# Shaping a minibinder against a Paraclostridium carrier-like protein

A proline lies at the end of a strand in the target, and the starting binder surrounds it with aromatic and aliphatic side chains. The target is a putative Se/S carrier protein-like domain-containing protein from Paraclostridium, possibly just one domain of it, and the binder is a helical miniprotein of 90 residues. None of these binders has been made or assayed; all structures and binding effects are predictions.

Target: MNEMYIVAFNSTHHAIRTDKVLNEKDLKVTTLPTPREISSSCGISVRFLKEDMDVVVESLEENEILYHGIFKVNRVAGGQKEVTKLR

Starting binder: DDADADLVDIFWDRLFDLEELAEEGDPSDAEDLLTSFESLARLVFAATVGGGDDDDVDEDDEEAYERFRARLEARVAAVVARAERRLRRR

Here is the predicted structure of the unmutated complex.
Amino acid sequence: MNEMYIVAFNSTHHAIRTDKVLNEKDLKVTTLPTPREISSSCGISVRFLKEDMDVVVESLEENEILYHGIFKVNRVAGGQKEVTKLR
Amino acid sequence: DDADADLVDIFWDRLFDLEELAEEGDPSDAEDLLTSFESLARLVFAATVGGGDDDDVDEDDEEAYERFRARLEARVAAVVARAERRLRRR
Repeated sequence: MNEMYIVAFNSTHHAIRTDKVLNEKDLKVTTLPTPREISSSCGISVRFLKEDMDVVVESLEENEILYHGIFKVNRVAGGQKEVTKLR
Repeated sequence: DDADADLVDIFWDRLFDLEELAEEGDPSDAEDLLTSFESLARLVFAATVGGGDDDDVDEDDEEAYERFRARLEARVAAVVARAERRLRRR
């Protein structure tokens, strides 16, 4: 099944900043509502491609953007989603 | 807010349905799924972004915040459009 990778935040400011920074790098990113399973305080996450993970992490560190975590999201049997914290 | 939480869960479920439809699905379901996803996404983003008193947003930046909300809606529309193109290529 499809899997998706997101970075979640505890601040709308950081989510907005990340969206801007990653678009400036021409990465294929999409802003999505944060899955309920993630206990971040900001309901906005940024989806990125798996192959871009190293670039995404590097960009967050270079720009000193705080994030809640990086997660893999996939749907499992029965239509439930599985959320795995990667960083 | 339980109602907003249910919308987020439904959003992710429909997002996975959309991706699955684009890969292996029956095209006869595409119009209905795309329409319902677009409607749901608009409601979810309105509830998610506008539902909290988020002290992180500067009052002087309110216009910038409204532009960000509009960009969120446009990005959801882009997801829908991308999925539609994938379905047509099948």

That proline is the target's P33. The binder's first helix covers it and the neighboring strands, with W12 reaching target M4, L32, P35, V73 and K81. Each mutant is compared with the template, the best design up to that point.

## E23D, D55G and D61Q

Binder residues E23 in helix 1, D55 in a loop and D61 in helix 3 make no lasting contact with the target. With all three mutated, predicted binding is unchanged. D23 grazes target N2, Q61 grazes T12 and I16, and binder R67 settles against target N23. Such peripheral contacts seem to add little, and the starting design remains the template.

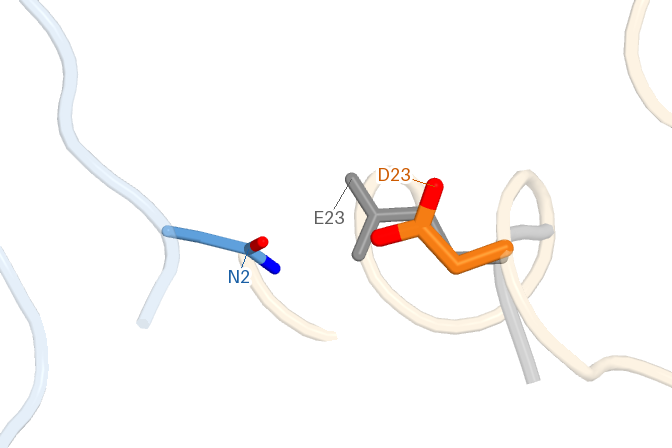
E23D near target N2, with the old side chain in gray, the new one in orange and target residues in blue. Here and below, any dashes link polar atoms that lie close in one sampled model; the text follows the consensus of the predictions, so the two can differ.

## D13Q and F16Y

In helix 1, binder D13 holds target R75 through a salt bridge and a backbone hydrogen bond, while F16 rests on N2, M4, V73, N74 and R75. The double mutant ranks worse and has no reliable placement on the target. Glutamine gives up the charge, and tyrosine adds a hydroxyl to a well-surrounded ring; either could be responsible.

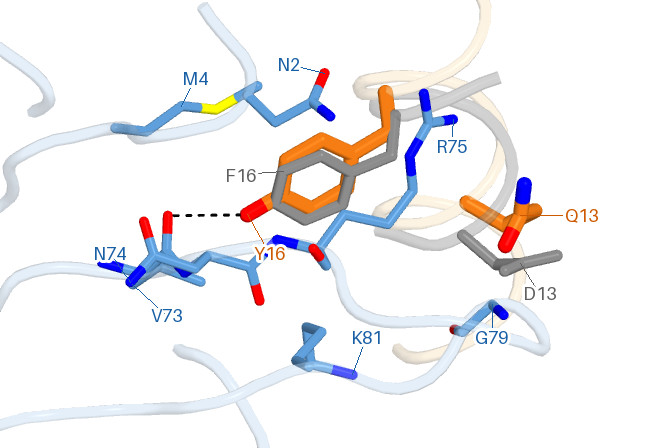
F16Y and D13Q among target residues including M4, V73, R75 and K81.

## E19S and V49Y

Binder E19, in helix 1, lies against target M4 and pairs with R47, and the loop residue V49 touches target I44. The calculation disfavors these mutations and leaves the binding mode uncertain. Serine is too short and lacks the charge to replace the salt bridge, while tyrosine may be too bulky for the valine's place.

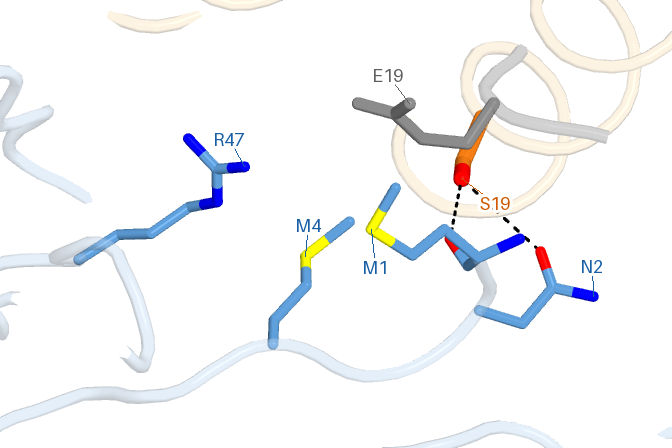
E19S with target M1, N2, M4 and R47.

## D13I and D17N

One helical turn apart, binder D13 and D17 both form salt bridges with target R75. Computed binding drops sharply when they are replaced together, and no dependable pose emerges. Both mutations remove a negative charge, leaving E20 as the only acidic partner of this arginine. The acidic cluster probably helps anchor helix 1, although isoleucine could also be a poor fit in shape.

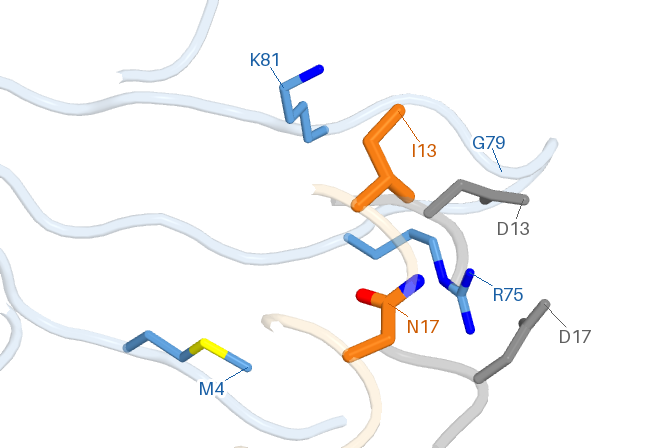
D13I and D17N overlaid on the earlier design's pose, near target R75, G79 and K81.

## A5L, L15K and F45N

Binder A5 touches target R36, L15 sits on M4 and L32, and F45, from helix 2, covers L32 and P33. This mutant ranks below the template, with its position on the target unresolved. Lysine and asparagine bring polar groups to a nonpolar patch, where they would shed water for little return. That is a plausible cause, but A5L may contribute too.

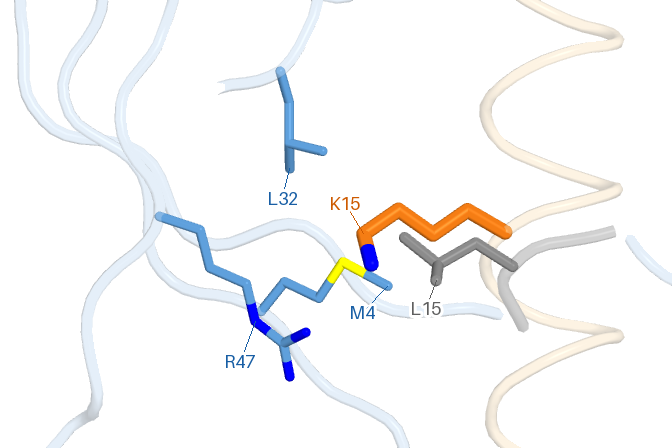
L15K beside target M4, L32 and R47.

## D9E and F68W

Binder D9 forms salt bridges with target R36 and K81, close to the like-charged E37, and F68 in helix 3 leans on target I16. The calculation has no real preference between mutant and template. E9 only brushes its basic partners, while W68 lies against T31 and hydrogen-bonds to its backbone. A loss and a gain may cancel, or both may be minor.

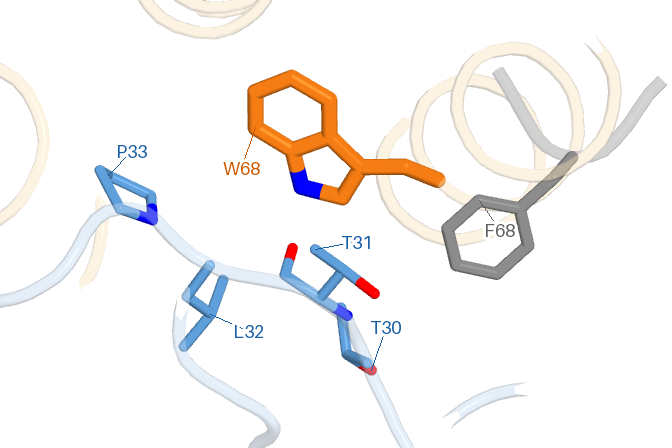
F68W near target T30 to P33, with the old binder overlaid on the new pose.

## G52E

G52 belongs to the binder loop between helices 2 and 3 and has no steady partner on the target. Glutamate here leaves computed binding about where it was. The new side chain just reaches target T12 and probably stays mostly in water.

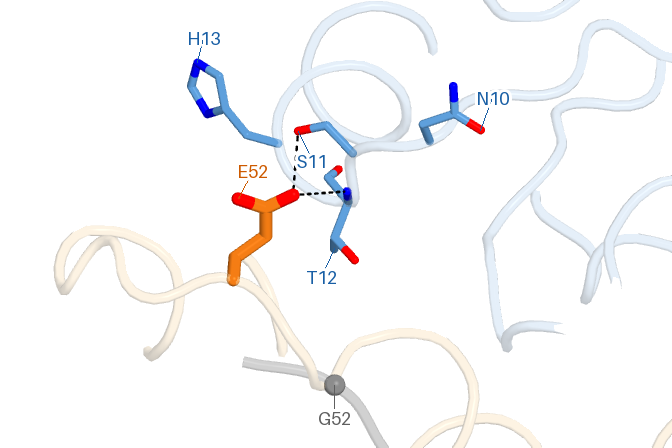
G52E near target N10 to H13, with the old binder overlaid on the new pose.

## A5E, F68D and L72M

Binder A5 contacts target R36 and F68 contacts I16, whereas L72 in helix 3 makes no regular contact. The mutant ranks about level with the template. E5 gains a salt bridge to R36, while D68 and M72 stay off the target. The pose also shifts, bringing the binder's R75 onto target T31 and its R82 near the like-charged R47. The new salt bridge might offset the lost ring, but the rearrangement makes that hard to judge.

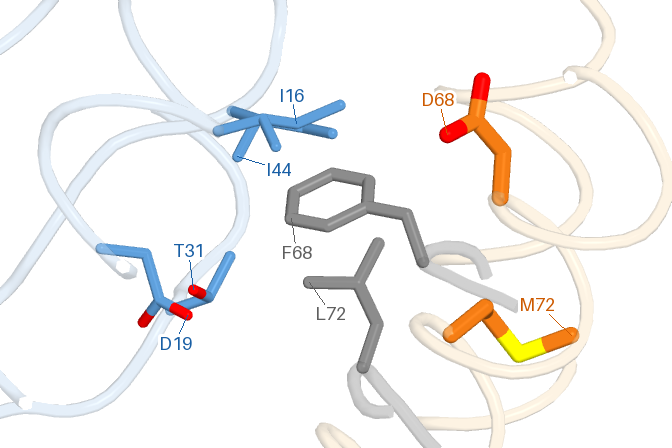
F68D and L72M with target I16, D19, T31 and I44.

## A5S

Here binder A5, which lies against target R36 near the start of helix 1, is mutated alone. Predicted binding is essentially the same. Serine keeps the contact, so a small polar side chain appears as acceptable as a methyl group.

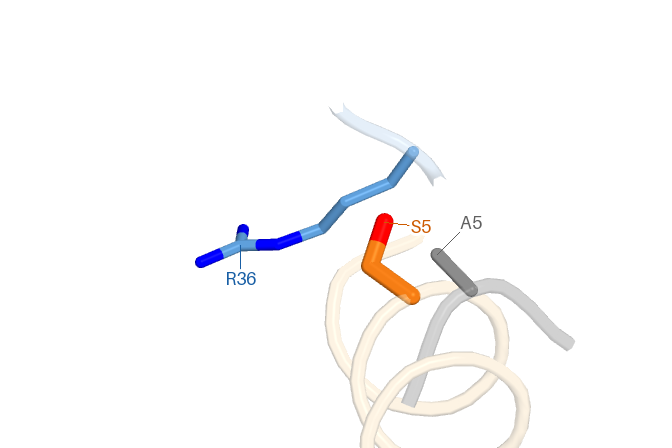
A5S next to target R36.

## D13F, L15I and F45I

Binder D13 pairs with target R75, while L15 and F45 share the nonpolar surface formed by M4, L32 and P33. Predicted binding is reduced, and the complex cannot be modelled with certainty. The isoleucines preserve hydrophobicity but change shape, and phenylalanine removes a salt bridge. Every mutant lacking D13 has fared worse, though always with other mutations present.

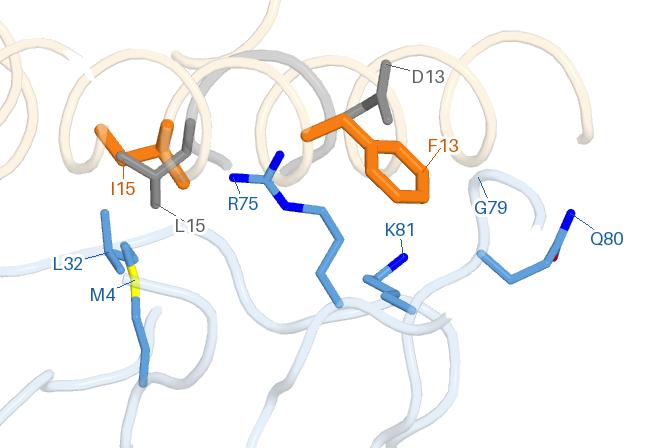
D13F and L15I with target residues including M4, L32, R75 and K81.

## D56N

The binder's loop residue D56 makes only glancing contact with target S11 and H13. Its amide counterpart is neither favored nor disfavored. N56 loses that contact, while binder D61 hydrogen-bonds to target T12 and F68 makes a backbone hydrogen bond with T31. The charge at position 56 seems dispensable in this template.

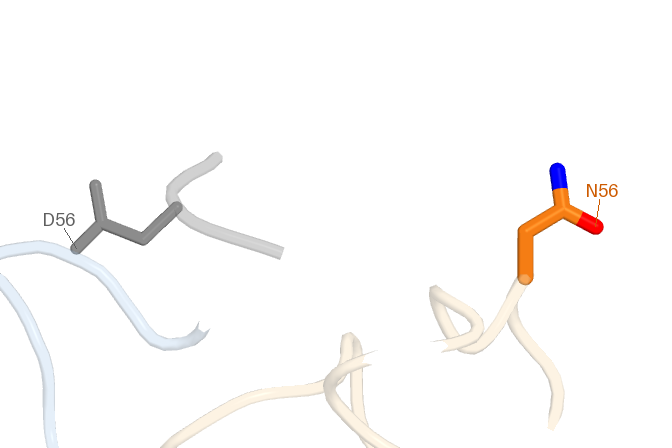
D56N with the old binder overlaid on the new pose, and no target residue close enough to draw.

## R71K and R75Q

In helix 3, binder R71 skims target D19 and N23, and binder R75 has no steady contact. The ranking hardly moves. K71 forms a salt bridge with D19 and a hydrogen bond with N23, and Q75 brushes V29 and T30. Polar contacts at an exposed edge compete with water, which may explain why they earn so little. The starting design is still the template.

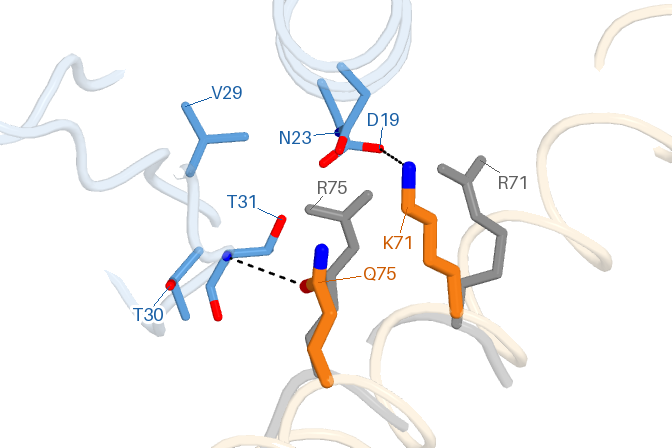
R71K and R75Q near target D19, N23 and V29 to T31.

## D4A, V44A and T48V

Binder D4, in helix 1, does not engage the target; in helix 2, V44 touches target P33 and T48 touches G43. Computed binding rises greatly, and this mutant becomes the template.

V48 now spans both P33 and G43, while A44 retains only a light touch on P33. Elsewhere, binder A5 gains a backbone hydrogen bond with target R36, F16 reaches E3, and A64 meets I44. Valine resembles threonine with a methyl in place of the hydroxyl, which should suit a proline ring, and the smaller A44 may let the helix settle closer. D4A could help by stabilizing helix 1. No mutant separates these contributions.

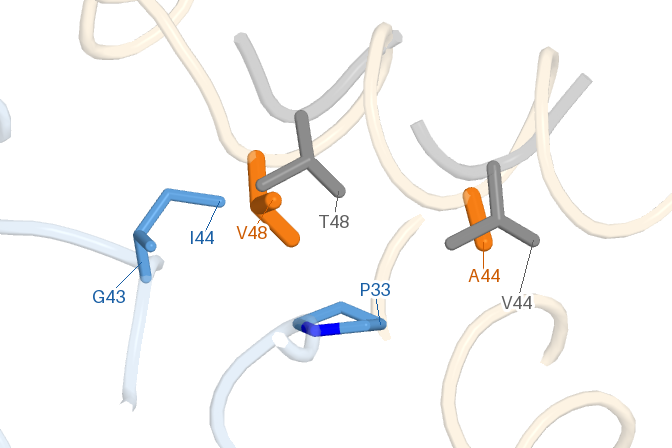
T48V and V44A against target P33, G43 and I44.

## D56N, L72A and R75Y

In the new template, binder D56, L72 and R75 all lack steady target contacts. Mutating them together is disfavored by the calculation. Y75 hydrogen-bonds to target R47, binder D9 packs against R36 and A64 against I16, but F16 loses E3. These contacts do not explain the decline. Since D56N was harmless earlier, one suspect is L72A, which may weaken the binder's own packing.

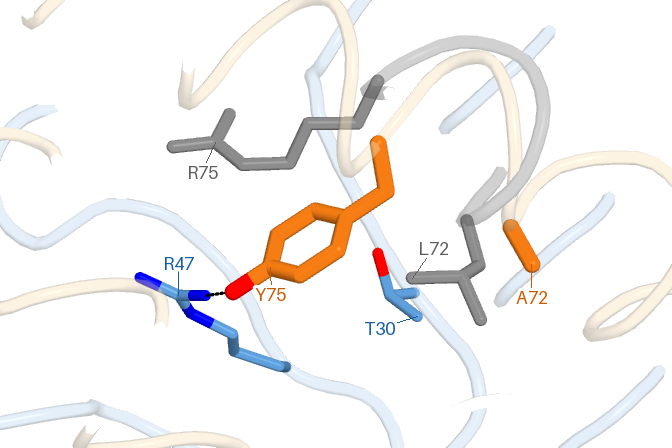
R75Y and L72A with target T30 and R47.

## F68S

Binder F68 now rests on target L32 and makes a backbone hydrogen bond with T31. The serine mutant ranks far worse. S68 still touches T31, but binder D60 loses target T12, E63 loses I16 and F16 loses E3, despite new contacts from V48 and D61. The ring probably helps seat helix 3 in this template. That need depends on context, since F68D was tolerated in an earlier mutant with other mutations and a shifted pose.

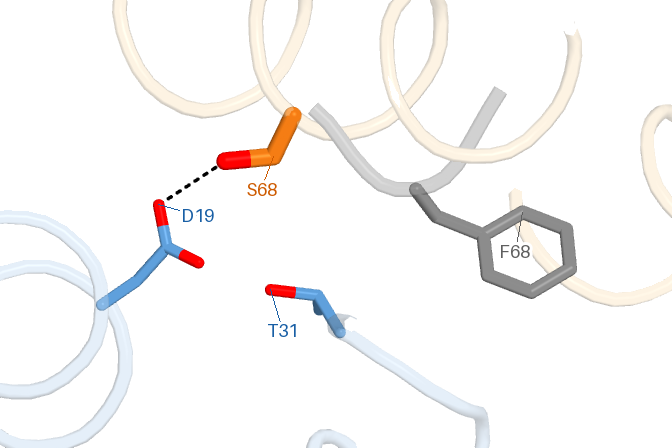
F68S near target D19 and T31, with the old binder overlaid on the new pose.

## D1S

D1 is the binder's first residue and makes no sustained contact with the target. Predicted binding is improved with serine, and the mutation is carried into the template. S1 does not engage the target either, so contacts offer no explanation. Removing a charge from this very acidic end may have an indirect effect.

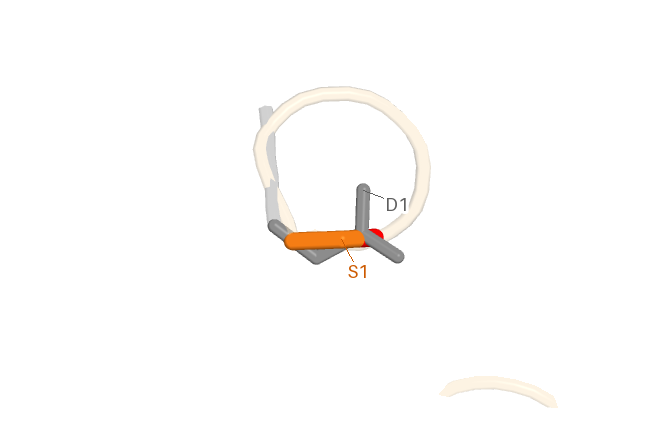
D1S, with no target residue close enough to draw.

## D6L, L15R and D60P

In this template, binder D6 pairs with target R36, L15 covers M4 and L32, and D60 in helix 3 touches T12 and H13. Computed binding falls steeply, and no trustworthy pose is found. Each mutation carries a risk: leucine removes a salt bridge, arginine puts a charge on a nonpolar patch near target R47, and proline constrains the backbone. The result echoes the mutant containing L15K without isolating position 15.

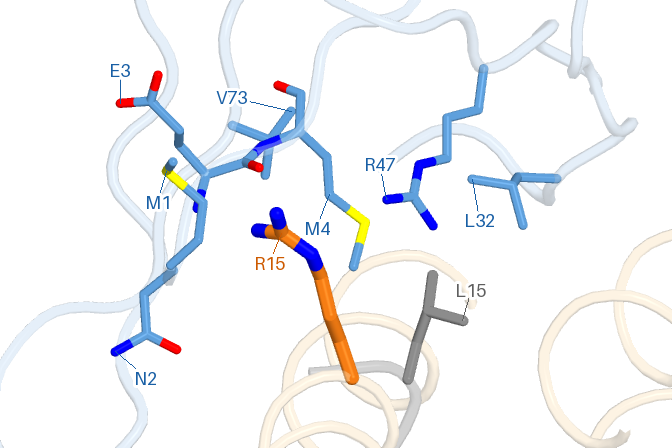
L15R overlaid on the earlier design's pose, among target residues including M4, L32, R47 and V73.

## A5D and R75Y

Binder A5 lies against target R36, and the binder's R75 has no stable partner across the interface. The calculation favors this pair, and it joins the template.

Y75 lies across target T30, L32 and R47 and hydrogen-bonds to R47, while D5 keeps the R36 contact. Binder D9, A64 and Y65 gain contacts with target R36, I16 and T12, respectively; D13 loses its backbone hydrogen bond, and F16 and F45 lose E3 and T31. Tyrosine plausibly extends the nonpolar interface while its hydroxyl meets the arginine. However, R75Y also appeared in a mutant that ranked worse, where L72 was shortened and the ring lacked this packing. Its benefit may depend on its neighbors, and D5 may help through its charge.

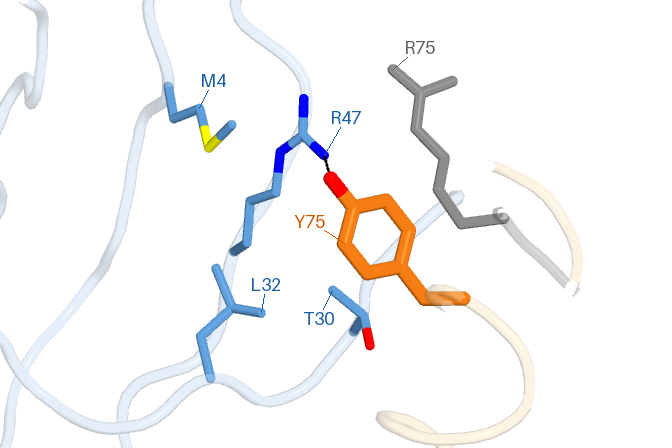
R75Y with target M4, T30, L32 and R47, and the old binder overlaid on the new pose.

## The resulting design

The best design carries D1S, D4A, A5D, V44A, T48V and R75Y. It ranks far better than the starting binder, and its interface is predicted with confidence.

Final binder: SDAADDLVDIFWDRLFDLEELAEEGDPSDAEDLLTSFESLARLAFAAVVGGGDDDDVDEDDEEAYERFRARLEAYVAAVVARAERRLRRR

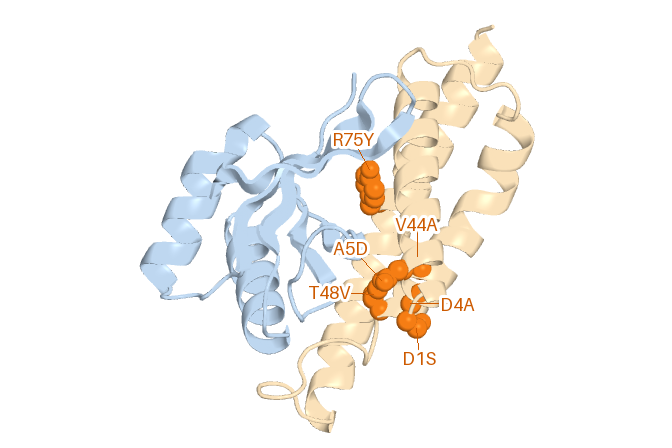
The final complex, with the target in pale blue, the binder in pale orange and the side chains that differ from the start as orange spheres.

## What the target wants

The predictions favor a nonpolar center over target M4, L32, P33 and V73. Binder V8, F11, W12, L15 and F16 supply it from helix 1, although the first three were never varied. In helix 2, the favored combination is a small residue at 44 and valine at 48, with F45 retained.

Around this center, the calculation prefers acidic side chains facing the target's basic residues: binder D6 and D9 at R36, D9 also at K81, D13, D17 and E20 at R75, and E19 at R47. In helix 3, it favors an aromatic ring at 68, and tyrosine at 75 in the company of D5 and L72.

The changes to avoid, judging mostly from combined mutations, are neutralizing the acids around target R75, placing charged or polar groups at binder positions 15 and 45, and shrinking F68 once helix 2 carries A44 and V48. Extra polar contacts along the rim and in the loop do little on their own for predicted binding.